# Editing an antibody Fv against an OB-fold protein

The target is an OB-fold nucleic acid binding domain-containing protein from Actinomycetota.

Target sequence: MGIRNMVKGLKTPVDELDRQRVQGRFEPHREGRVALSECPLRQKVEVIGEVSRMRVVPRAGCPSLEIVVSDGSGEATAVFHGRRRIKGIGPGQAIALCGVARQSNGRMVFLNPAYTLLA

Starting Fv, numbered sequentially along each chain: VH: QVQLQQSGAELAKPGASVNLSCKASGYTFTSNFMHWVKQRPGQGLEWIGYIQIGFGDVSYNQQFKDKATLTADKSSSTAYMQLSRLTYEDSSVYYCARGYDGDPGLPSGLAVWGTGTTVTVSS VL: DVLMTQIPLSLPVSLGDQASISCRSSQNLLFPRGNNYLEWYLQKPGQSPKLLIYKGSNRFSGVPDRFSGSGSGTDFTLKISRVEAEDLGVYYCFQTLTEPFTFGSGTKLEIK

Co-folded model of the target and the binder:
């Protein structure tokens, strides 16, 4: 096994392997849903992915829970006003979002979408 | 069919504030985004911003962030725009507009416009 | 901000002529799989604007088929195959990809 083959193996970054894992997780469940990379703006859609990260953003008197959802093709941020947590939502949780996306500061954002936790 | 009724003409002095209203009536499926647009006499259109009526989330064109304040009353289906610290440059027609955003299979874009409210700033 | 440039600013025509209006965006308005976030509006004298075309090429309900939108990405065209008197007014393109949303400067379609 030459240096050339070892370099090819090492050139696949951990982030790309994780992206491929996530894509494989949700590709079989795409039917009736829109890939995040192809999600139209300001139209009601259903998307599916896993929570990659989350945070609570303080606002004057009204905190918001932000979760980032990835399906391997892209990311979107779901923003839930007036909540600090949602039972069952944490990193790695599969989730479907139903709502309307907009583009804000280069990010795709769902404001207060309907959601379903998936196994 | 959604119709937008706008409040009547406003005459104000420099430095004053005015509150414009836009009442939606008729049927809507999902989206409660109300947009506001400015048109100076003989000039083009400028997008001011929008408000999501149910949740009160707003987006402003930066040029209007310190001029316009968007609010809404969900129970009456009415959106409001307050214009503050009026100058002669604020003399314009102000439109509210909305579309079928969020409705699957319906067209996007600002399909429904109010008739406009003329604001005249004069000493 | 996305700059929307319309050409021409004024377009004198005779009734029955074909008219062509150009709109250029300073940024690519094509977002996934052929969604161009570009709309066309007509404002007749003394009236509110009316939606003609959405997503670059789709006619809004009730818009006559003599109106057609074409182009993609940064360059868009509105064509009127046979101008009628009711088509006279100012035409605006409008981008809705990214905030702030922005109008073109307008093209006045008028009789020679």
């Amino acid at each position: 096994m030459g240096i050339r083959n070892m370099v090819k193996g090492l050139k696949t970054p951990v982030d790309e392997l994780d992206r491929q894992r996530v894509q494989g997780r949700f590709e079989p469940h795409r039917e009736g849903r829109v890939a995040l990379s192809e999600c139209p703006l300001r139209q009601k859609v259903e998307v599916i992915g896993e929570v990659s990260r989350m945070r609570v953003v303080p606002r004057a008197g009204c905190p918001s829970l932000e979760i980032v959802v990835s399906d391997g093709s892209g990311e979107a941020t779901a923003v839930f006003h007036g909540r600090r947590r949602i039972k069952g939502i944490g990193p790695g949780q599969a989730i479907a979002l139903c709502g309307v996306a907009r583009q804000s500061n280069g990010r795709m954002v769902f404001l207060n979408p309907a959601y379903t936790l998936l196994a | 069919q959604v119709q937008l009724q706008q409040s009547g003409a406003e005459l104000a002095k420099p430095g004053a504030s005015v509150n414009l209203s836009c009442k939606a009536s008729g049927y809507t499926f999902t989206s409660n985004f109300m947009h506001w647009v400015k048109q100076r006499p003989g000039q083009g259109l400028e997008w001011i911003g929008y408000i999501q009526i149910g949740f009160g989330d707003v987006s402003y064109n930066q040029q209007f962030k310190d001029k316009a304040t968007l609010t809404a009353d969900k129970s009456s289906s009415t959106a409001y725009m307050q214009l503050s610290r009026l100058t002669y440059e604020d003399s314009s027609v102000y439109y509210c507009a909305r579309g079928y955003d969020g409705d699957p299979g319906l067209p996007s874009g600002l399909a429904v416009w109010g008739t406009g409210t003329t604001v005249t700033v004069s000493s | 901000d996305v700059l929307m440039t319309q050409i021409p600013l004024s377009l004198p025509v005779s009734l029955g002529d074909q008219a062509s209006i150009s709109c250029r965006s300073s940024q690519n308005l094509l977002f996934p799989r052929g969604n161009n976030y570009l709309e066309w509006y007509l404002q007749k004298p003394g009236q509110s604007p009316k939606l003609l075309i959405y997503k670059g090429s789709n006619r809004f309900s009730g818009v006559p088929d003599r109106f057609s939108g074409s182009g993609s990405g940064t360059d868009f065209t509105l064509k009127i195959s046979r101008v009628e008197a009711e088509d006279l007014g100012v035409y605006y393109c409008f981008q809705t990809l990214t905030e702030p949303f922005t109008f073109g400067s307008g093209t006045k379609l008028e009789i020679k």

All structures and binding effects here are computed, not measured, and may be mistaken.

## The light-chain loops and target residues 38–41 and 103–108

Round 1 applies light-chain p.Phe31Leu + p.Tyr37Ile to the starting Fv, the initial working design. In CDR-L1, Phe31 rests against target Met108, while Tyr37 contacts target Leu41 and hydrogen-bonds to its backbone. With these edits installed, the Fv is predicted to be a far inferior binder. No reliable pose emerges, but isoleucine cannot supply tyrosine's hydrogen bond, which may contribute. Both edits are dropped.

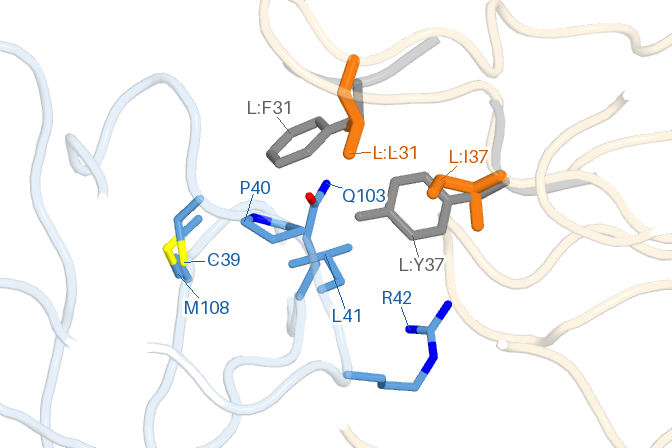
Light-chain p.Phe31Leu + p.Tyr37Ile is overlaid on the earlier pose, with old side chains gray, new ones orange, and target residues including Leu41 and Met108 blue. These views use one predicted model apiece and draw its polar contacts as dashes; the text counts only contacts that most of the models share.

Round 2 combines heavy-chain p.Asp57Arg with light-chain p.Tyr37Gly + p.Leu97Tyr. Asp57 contacts target Leu111, Tyr37 holds target Leu41, and Leu97 grazes target Leu41, Arg42 and Gln103. Predicted association is strongly disfavored relative to the working design, which stands. The variant cannot be placed with confidence, though it shares the loss of Tyr37 with round 1, suggesting a common cause.

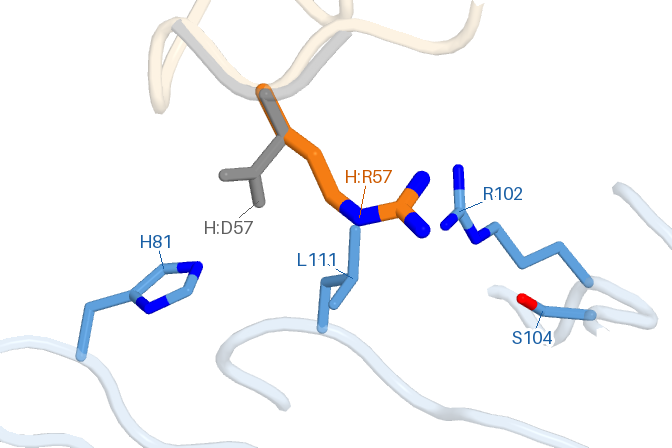
Heavy-chain p.Asp57Arg is overlaid on the earlier pose near target Arg102 and Leu111.

Round 3 makes heavy-chain p.Gln52Val + p.Leu106His and light-chain p.Thr98Asp, at three positions without steady target contact. The edits make predicted binding much stronger, and all enter the working design. Asp98 in CDR-L3 hydrogen-bonds to target Gln103, lies against Ser104, and bonds to the backbone of the target's Asn105–Gly106 loop. Light-chain Phe31 and Glu99 also gain packing. A carboxylate suits exposed backbone amides, and the heavy-chain replacements remain uninvolved, so Asp98 is the likeliest contributor, although it is not tested alone.

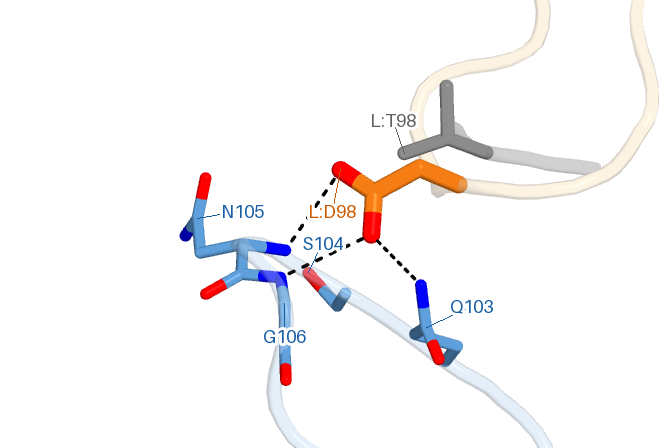
Light-chain p.Thr98Asp is shown with target Gln103, Ser104, Asn105 and Gly106.

Round 4 tests light-chain p.Phe31Tyr + p.Glu99Asp. Phe31 now contacts target Glu38, Cys39, Pro40 and Met108. Glu99 lies along target Arg102–Ser104, forming a salt bridge with Arg102 and a backbone hydrogen bond with Gln103. After these edits, the Fv shows a predicted loss in affinity, and neither is kept. Tyr31 bonds to the target Cys39 backbone and contacts Leu41, while Asp99 retains only the backbone bond. Aspartate has the same charge as glutamate but is probably too short to reach Arg102.

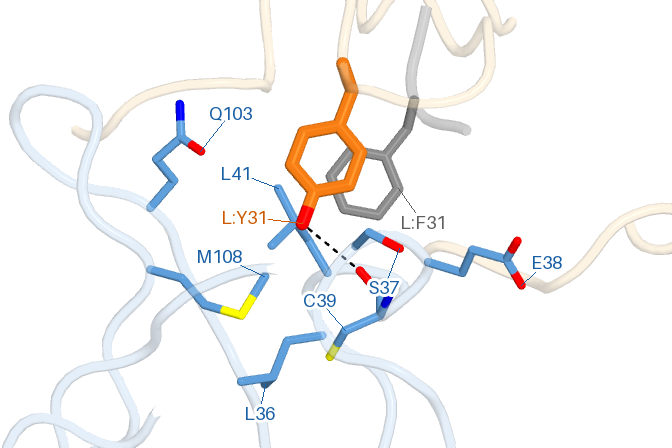
Light-chain p.Phe31Tyr is shown with target Glu38, Cys39, Leu41 and Met108.

## Around target Arg42 and Glu38

Round 5 pairs heavy-chain p.Phe33Leu with light-chain p.Arg33Lys. The CDR-H1 phenylalanine lies against target Arg42, and the light-chain arginine contacts target Glu38 and bonds to its backbone. This variant's modelled binding is weaker than that of the working design, which is retained. Leucine still meets Arg42, but lysine only brushes Glu38, and light-chain Phe31 loses target Pro40. Lysine's shorter reach or the missing aromatic ring could be responsible.

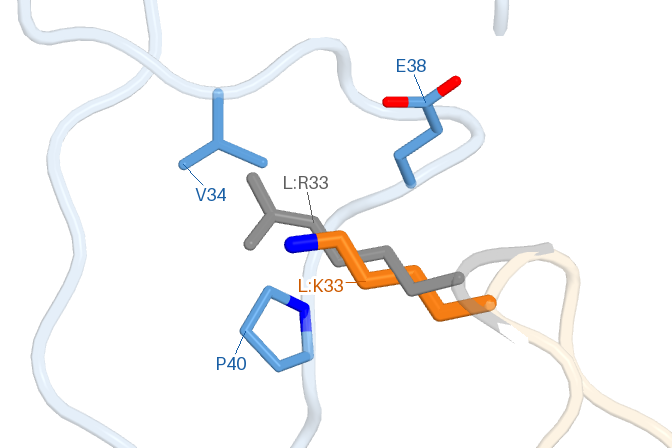
Light-chain p.Arg33Lys is shown with target Val34, Glu38 and Pro40.

Round 6 introduces heavy-chain p.Phe33Trp + p.Val58Trp and light-chain p.Tyr37Ser. Phe33 contacts target Arg42, Val58 skims target Arg102, and Tyr37 holds target Leu41. The combination is predicted to be highly unfavorable for binding and is discarded. Trp33 leaves Arg42, and Ser37 has no stable partner. Trp58 reaches target Arg59 and Ala60, and heavy-chain Asp101 gains a salt bridge with Arg42, but these additions apparently cannot replace the aromatic contacts at Leu41 and Arg42.

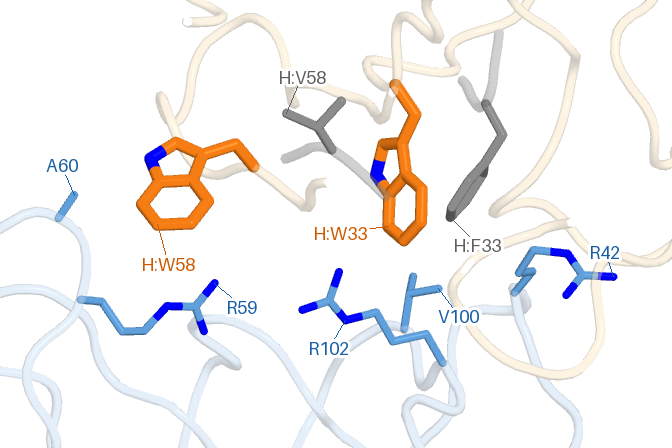
Heavy-chain p.Phe33Trp + p.Val58Trp is shown with target Arg42, Arg59, Ala60 and Arg102.

## The target's Arg102–Gly106 segment

Round 7 makes light-chain p.Arg33Lys + p.Asp98Arg. Arg33 engages target Glu38, and Asp98 engages target Gln103–Gly106. With both installed, the Fv is expected to be a far poorer binder, so the working design stays. No dependable pose is available. A long, positive side chain cannot accept aspartate's hydrogen bonds, which plausibly explains a larger loss than in round 5.

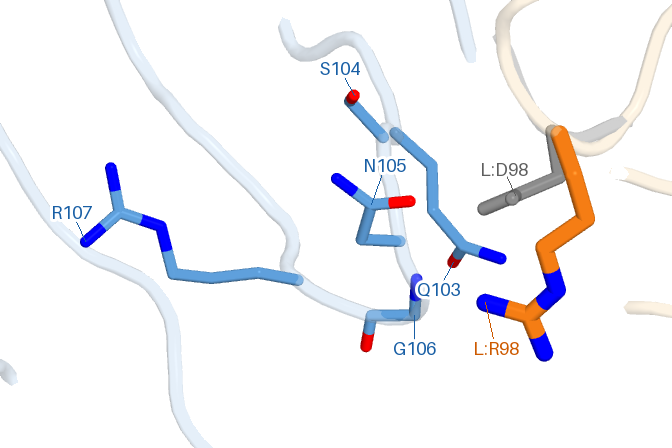
Light-chain p.Asp98Arg is overlaid on the earlier pose beside target Gln103 through Arg107.

Round 8 combines heavy-chain p.Val52Glu + p.Gly102Ala with light-chain p.Arg33Met + p.Glu99Lys. Val52 has no steady partner, the Gly102 backbone bonds to target Gln43, Arg33 contacts target Glu38, and Glu99 pairs with target Arg102. Computed association is heavily disfavored relative to the working design, and the set is dropped. The pose is uncertain. Repulsion between Lys99 and target Arg102 is one possible cause among several.

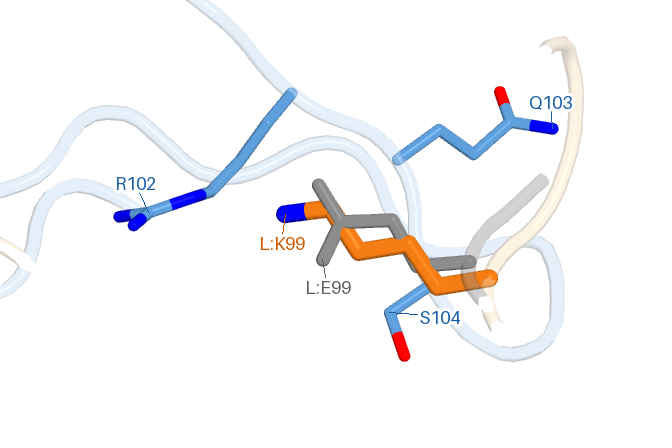
Light-chain p.Glu99Lys is overlaid on the earlier pose beside target Arg102, Gln103 and Ser104.

Round 9 tests heavy-chain p.Phe33Met + p.Tyr50His with light-chain p.Arg33His. Phe33 contacts target Arg42, Tyr50 in CDR-H2 hydrogen-bonds to target Arg102, and Arg33 contacts target Glu38. The edits make predicted binding weaker and are not retained. Both position 33 replacements preserve their contacts, but His50 disengages, and light-chain Asp98 and Glu99 lose interactions with target Gln103. Histidine may be too small to span the gap to Arg102.

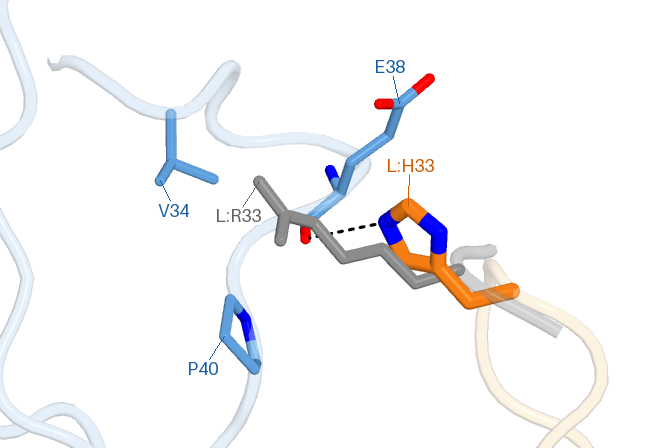
Light-chain p.Arg33His is shown with target Val34, Glu38 and Pro40.

Round 10 joins heavy-chain p.Tyr50Phe to light-chain p.Phe31Arg + p.Phe101Val. Tyr50 bonds to target Arg102, Phe31 covers target Glu38–Pro40 and Met108, and Phe101 contacts target Arg42. Afterward, the Fv shows approximate parity in predicted affinity with the working design, which is unchanged. Phe50 rests against Arg102, Arg31 bonds to the target Cys39 backbone and contacts Leu41, and Val101 loses contact. The Tyr50 hydroxyl and Phe101 ring may be dispensable, or gains may offset losses.

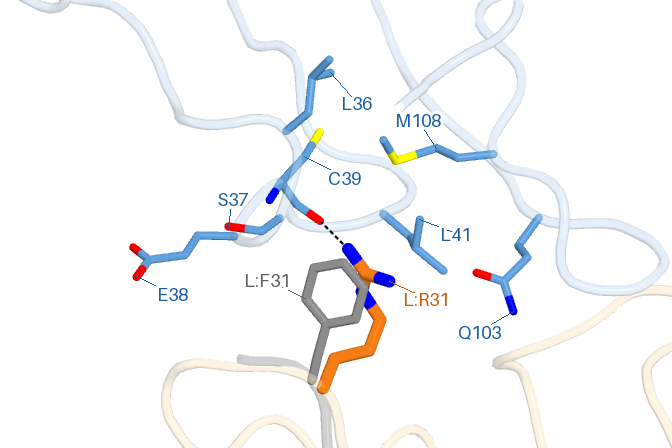
Light-chain p.Phe31Arg is shown with target Glu38, Cys39, Leu41 and Met108.

## CDR-H3 and target Gln43

Round 11 makes heavy-chain p.Tyr50Phe + p.Val58Thr + p.Gly102Ser. Tyr50 bonds to target Arg102, Val58 grazes it, and the Gly102 backbone bonds to target Gln43. This variant's modelled binding is about on par with that of the working design, and it is not adopted. Phe50 again contacts Arg102, the Thr58 backbone bonds to that arginine, and Ser102 rests against Gln43. These look like roughly even exchanges.

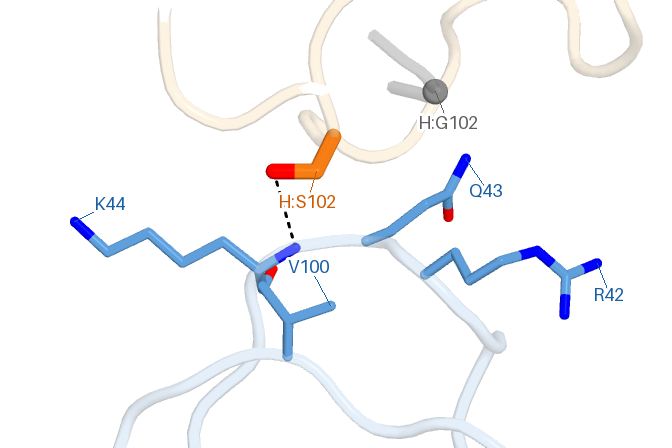
Heavy-chain p.Gly102Ser is shown with target Arg42, Gln43 and Lys44.

Round 12 introduces heavy-chain p.Tyr50Asp + p.Gly102His + p.Asp103Ser and light-chain p.Leu97His. Tyr50 and Gly102 bond to target Arg102 and Gln43 respectively, Asp103 lacks a steady partner, and Leu97 skims target Leu41 and Gln103. The set is predicted to be unfavorable for binding and is dropped. Asp50 forms a salt bridge with Arg102, and His102 engages target Arg42 and Gln43, so the contacts do not explain the loss. Burying a charge in place of an aromatic ring may cost more than the salt bridge returns.

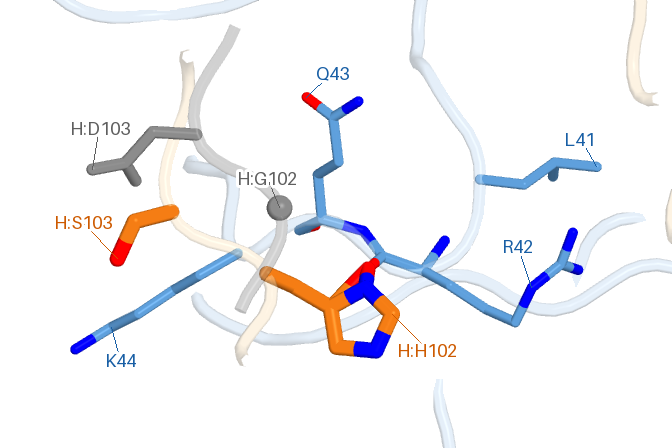
Heavy-chain p.Gly102His + p.Asp103Ser is shown near target Leu41 through Lys44, with the old binder overlaid on the new pose.

## CDR-H2 and CDR-L1

Round 13 applies heavy-chain p.Val52Tyr + p.Gly54Glu + p.Asp57Ala + p.Pro104Lys. Of the old residues, only Asp57 has a steady contact, with target Leu111. With these edits installed, the Fv is predicted to be a superior binder and becomes the working design. Tyr52 settles against target Val100 and Leu111, while the other replacements make no stable contact. Covering these hydrophobic strand residues with a large ring is a plausible reason, though no edit is isolated.

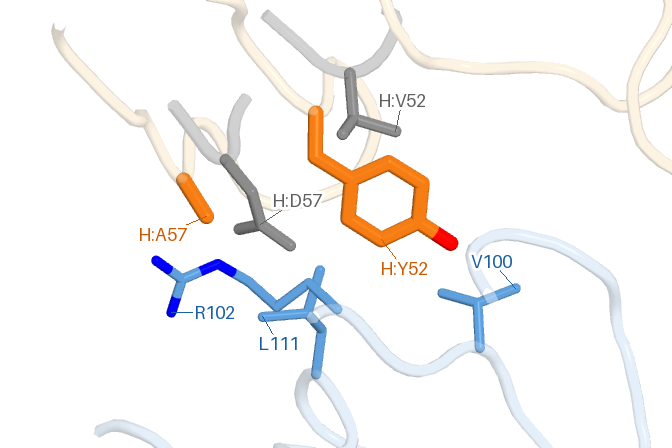
Heavy-chain p.Val52Tyr + p.Asp57Ala is shown with target Val100, Arg102 and Leu111.

Round 14 pairs heavy-chain p.Phe55Ser with light-chain p.Tyr37Val. Phe55 contacts target Asn112, and Tyr37 holds target Leu41. After these edits, the Fv shows a loss in computed affinity, and the working design stands. The binder adopts a different pose, with Val37 against target Ala60, suggesting that one or both aromatic residues help set its orientation.

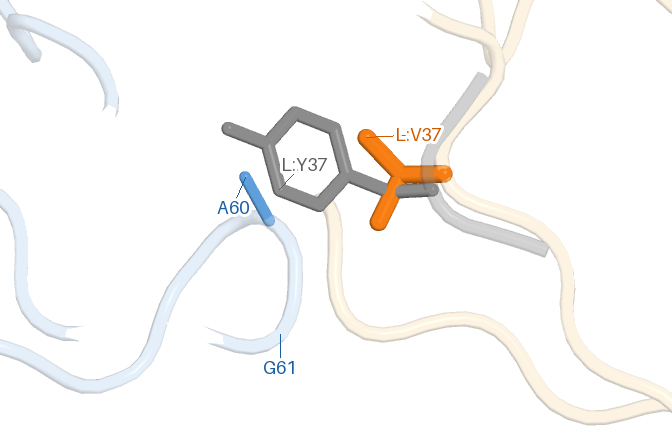
Light-chain p.Tyr37Val is shown near target Ala60 and Gly61, with the old binder overlaid on the new pose.

Round 15 tests light-chain p.Phe31Tyr + p.Phe101Leu. Phe31 now only grazes target Ser37, Cys39, Gln103 and Met108, while Phe101 contacts target Arg42. The pair is predicted to be favorable for binding and is kept. Tyr31 bonds to the target Cys39 backbone and lies against Cys39 and Leu41, whereas Leu101 scarcely reaches Arg42. Heavy-chain Tyr50 gains contact with Arg42, and heavy-chain Phe55 adds interactions with target Gly99 and Asn112. The new hydroxyl, the repacking or both may help. Because Tyr31 also appears in round 4, that loss more likely reflects p.Glu99Asp, although the backgrounds differ.

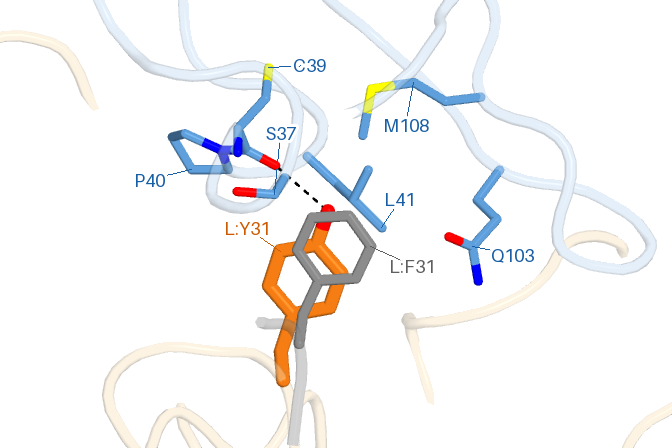
Light-chain p.Phe31Tyr is shown with target Cys39, Pro40, Leu41 and Met108.

## The whole interface

The best design carries the edits of rounds 3, 13 and 15 and is predicted to bind far better than the starting Fv, with a confidently modelled interface.

Final sequence: VH: QVQLQQSGAELAKPGASVNLSCKASGYTFTSNFMHWVKQRPGQGLEWIGYIYIEFGAVSYNQQFKDKATLTADKSSSTAYMQLSRLTYEDSSVYYCARGYDGDKGHPSGLAVWGTGTTVTVSS VL: DVLMTQIPLSLPVSLGDQASISCRSSQNLLYPRGNNYLEWYLQKPGQSPKLLIYKGSNRFSGVPDRFSGSGSGTDFTLKISRVEAEDLGVYYCFQTLDEPLTFGSGTKLEIK

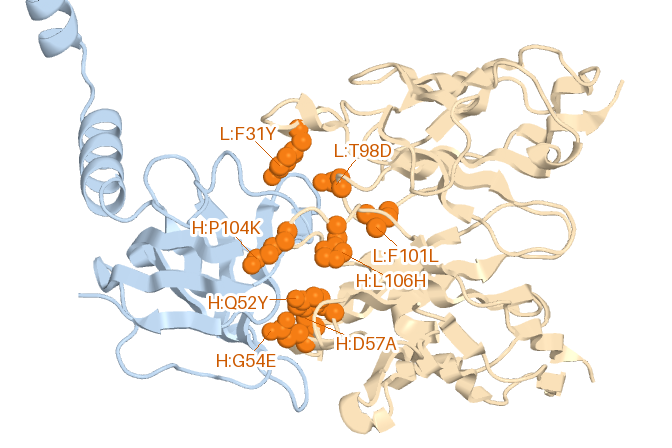
The final complex shows the target in pale blue and the binder in pale orange, with side chains that differ from the start as orange spheres.

The predictions favor a binder that hydrogen-bonds to the exposed backbone of two target loops. Light-chain Tyr31 and Tyr37 do so at target Cys39 and Leu41, and light-chain Asp98 at target Asn105 and Gly106. Long charged side chains complement the surroundings: light-chain Arg33 pairs with target Glu38, light-chain Glu99 with target Arg102, and, in the final model, heavy-chain Glu54 with target Lys44.

They also favor aromatic rings at heavy-chain positions 33, 50, 52 and 55, covering target Arg42, Val100, Leu111 and Asn112, while light-chain Thr96 hydrogen-bonds to Arg42. Phenylalanine appears acceptable at heavy-chain position 50, as do smaller aliphatic residues at light-chain position 101.

The changes to avoid are inferred from combined edits. In the light chain, the predictions disfavor replacing Tyr37 or Arg33, shortening Glu99, and placing positive charge at 98 or 99. In the heavy chain, they disfavor replacing Phe33 and putting smaller polar residues at 50 or 55, even where a new salt bridge forms.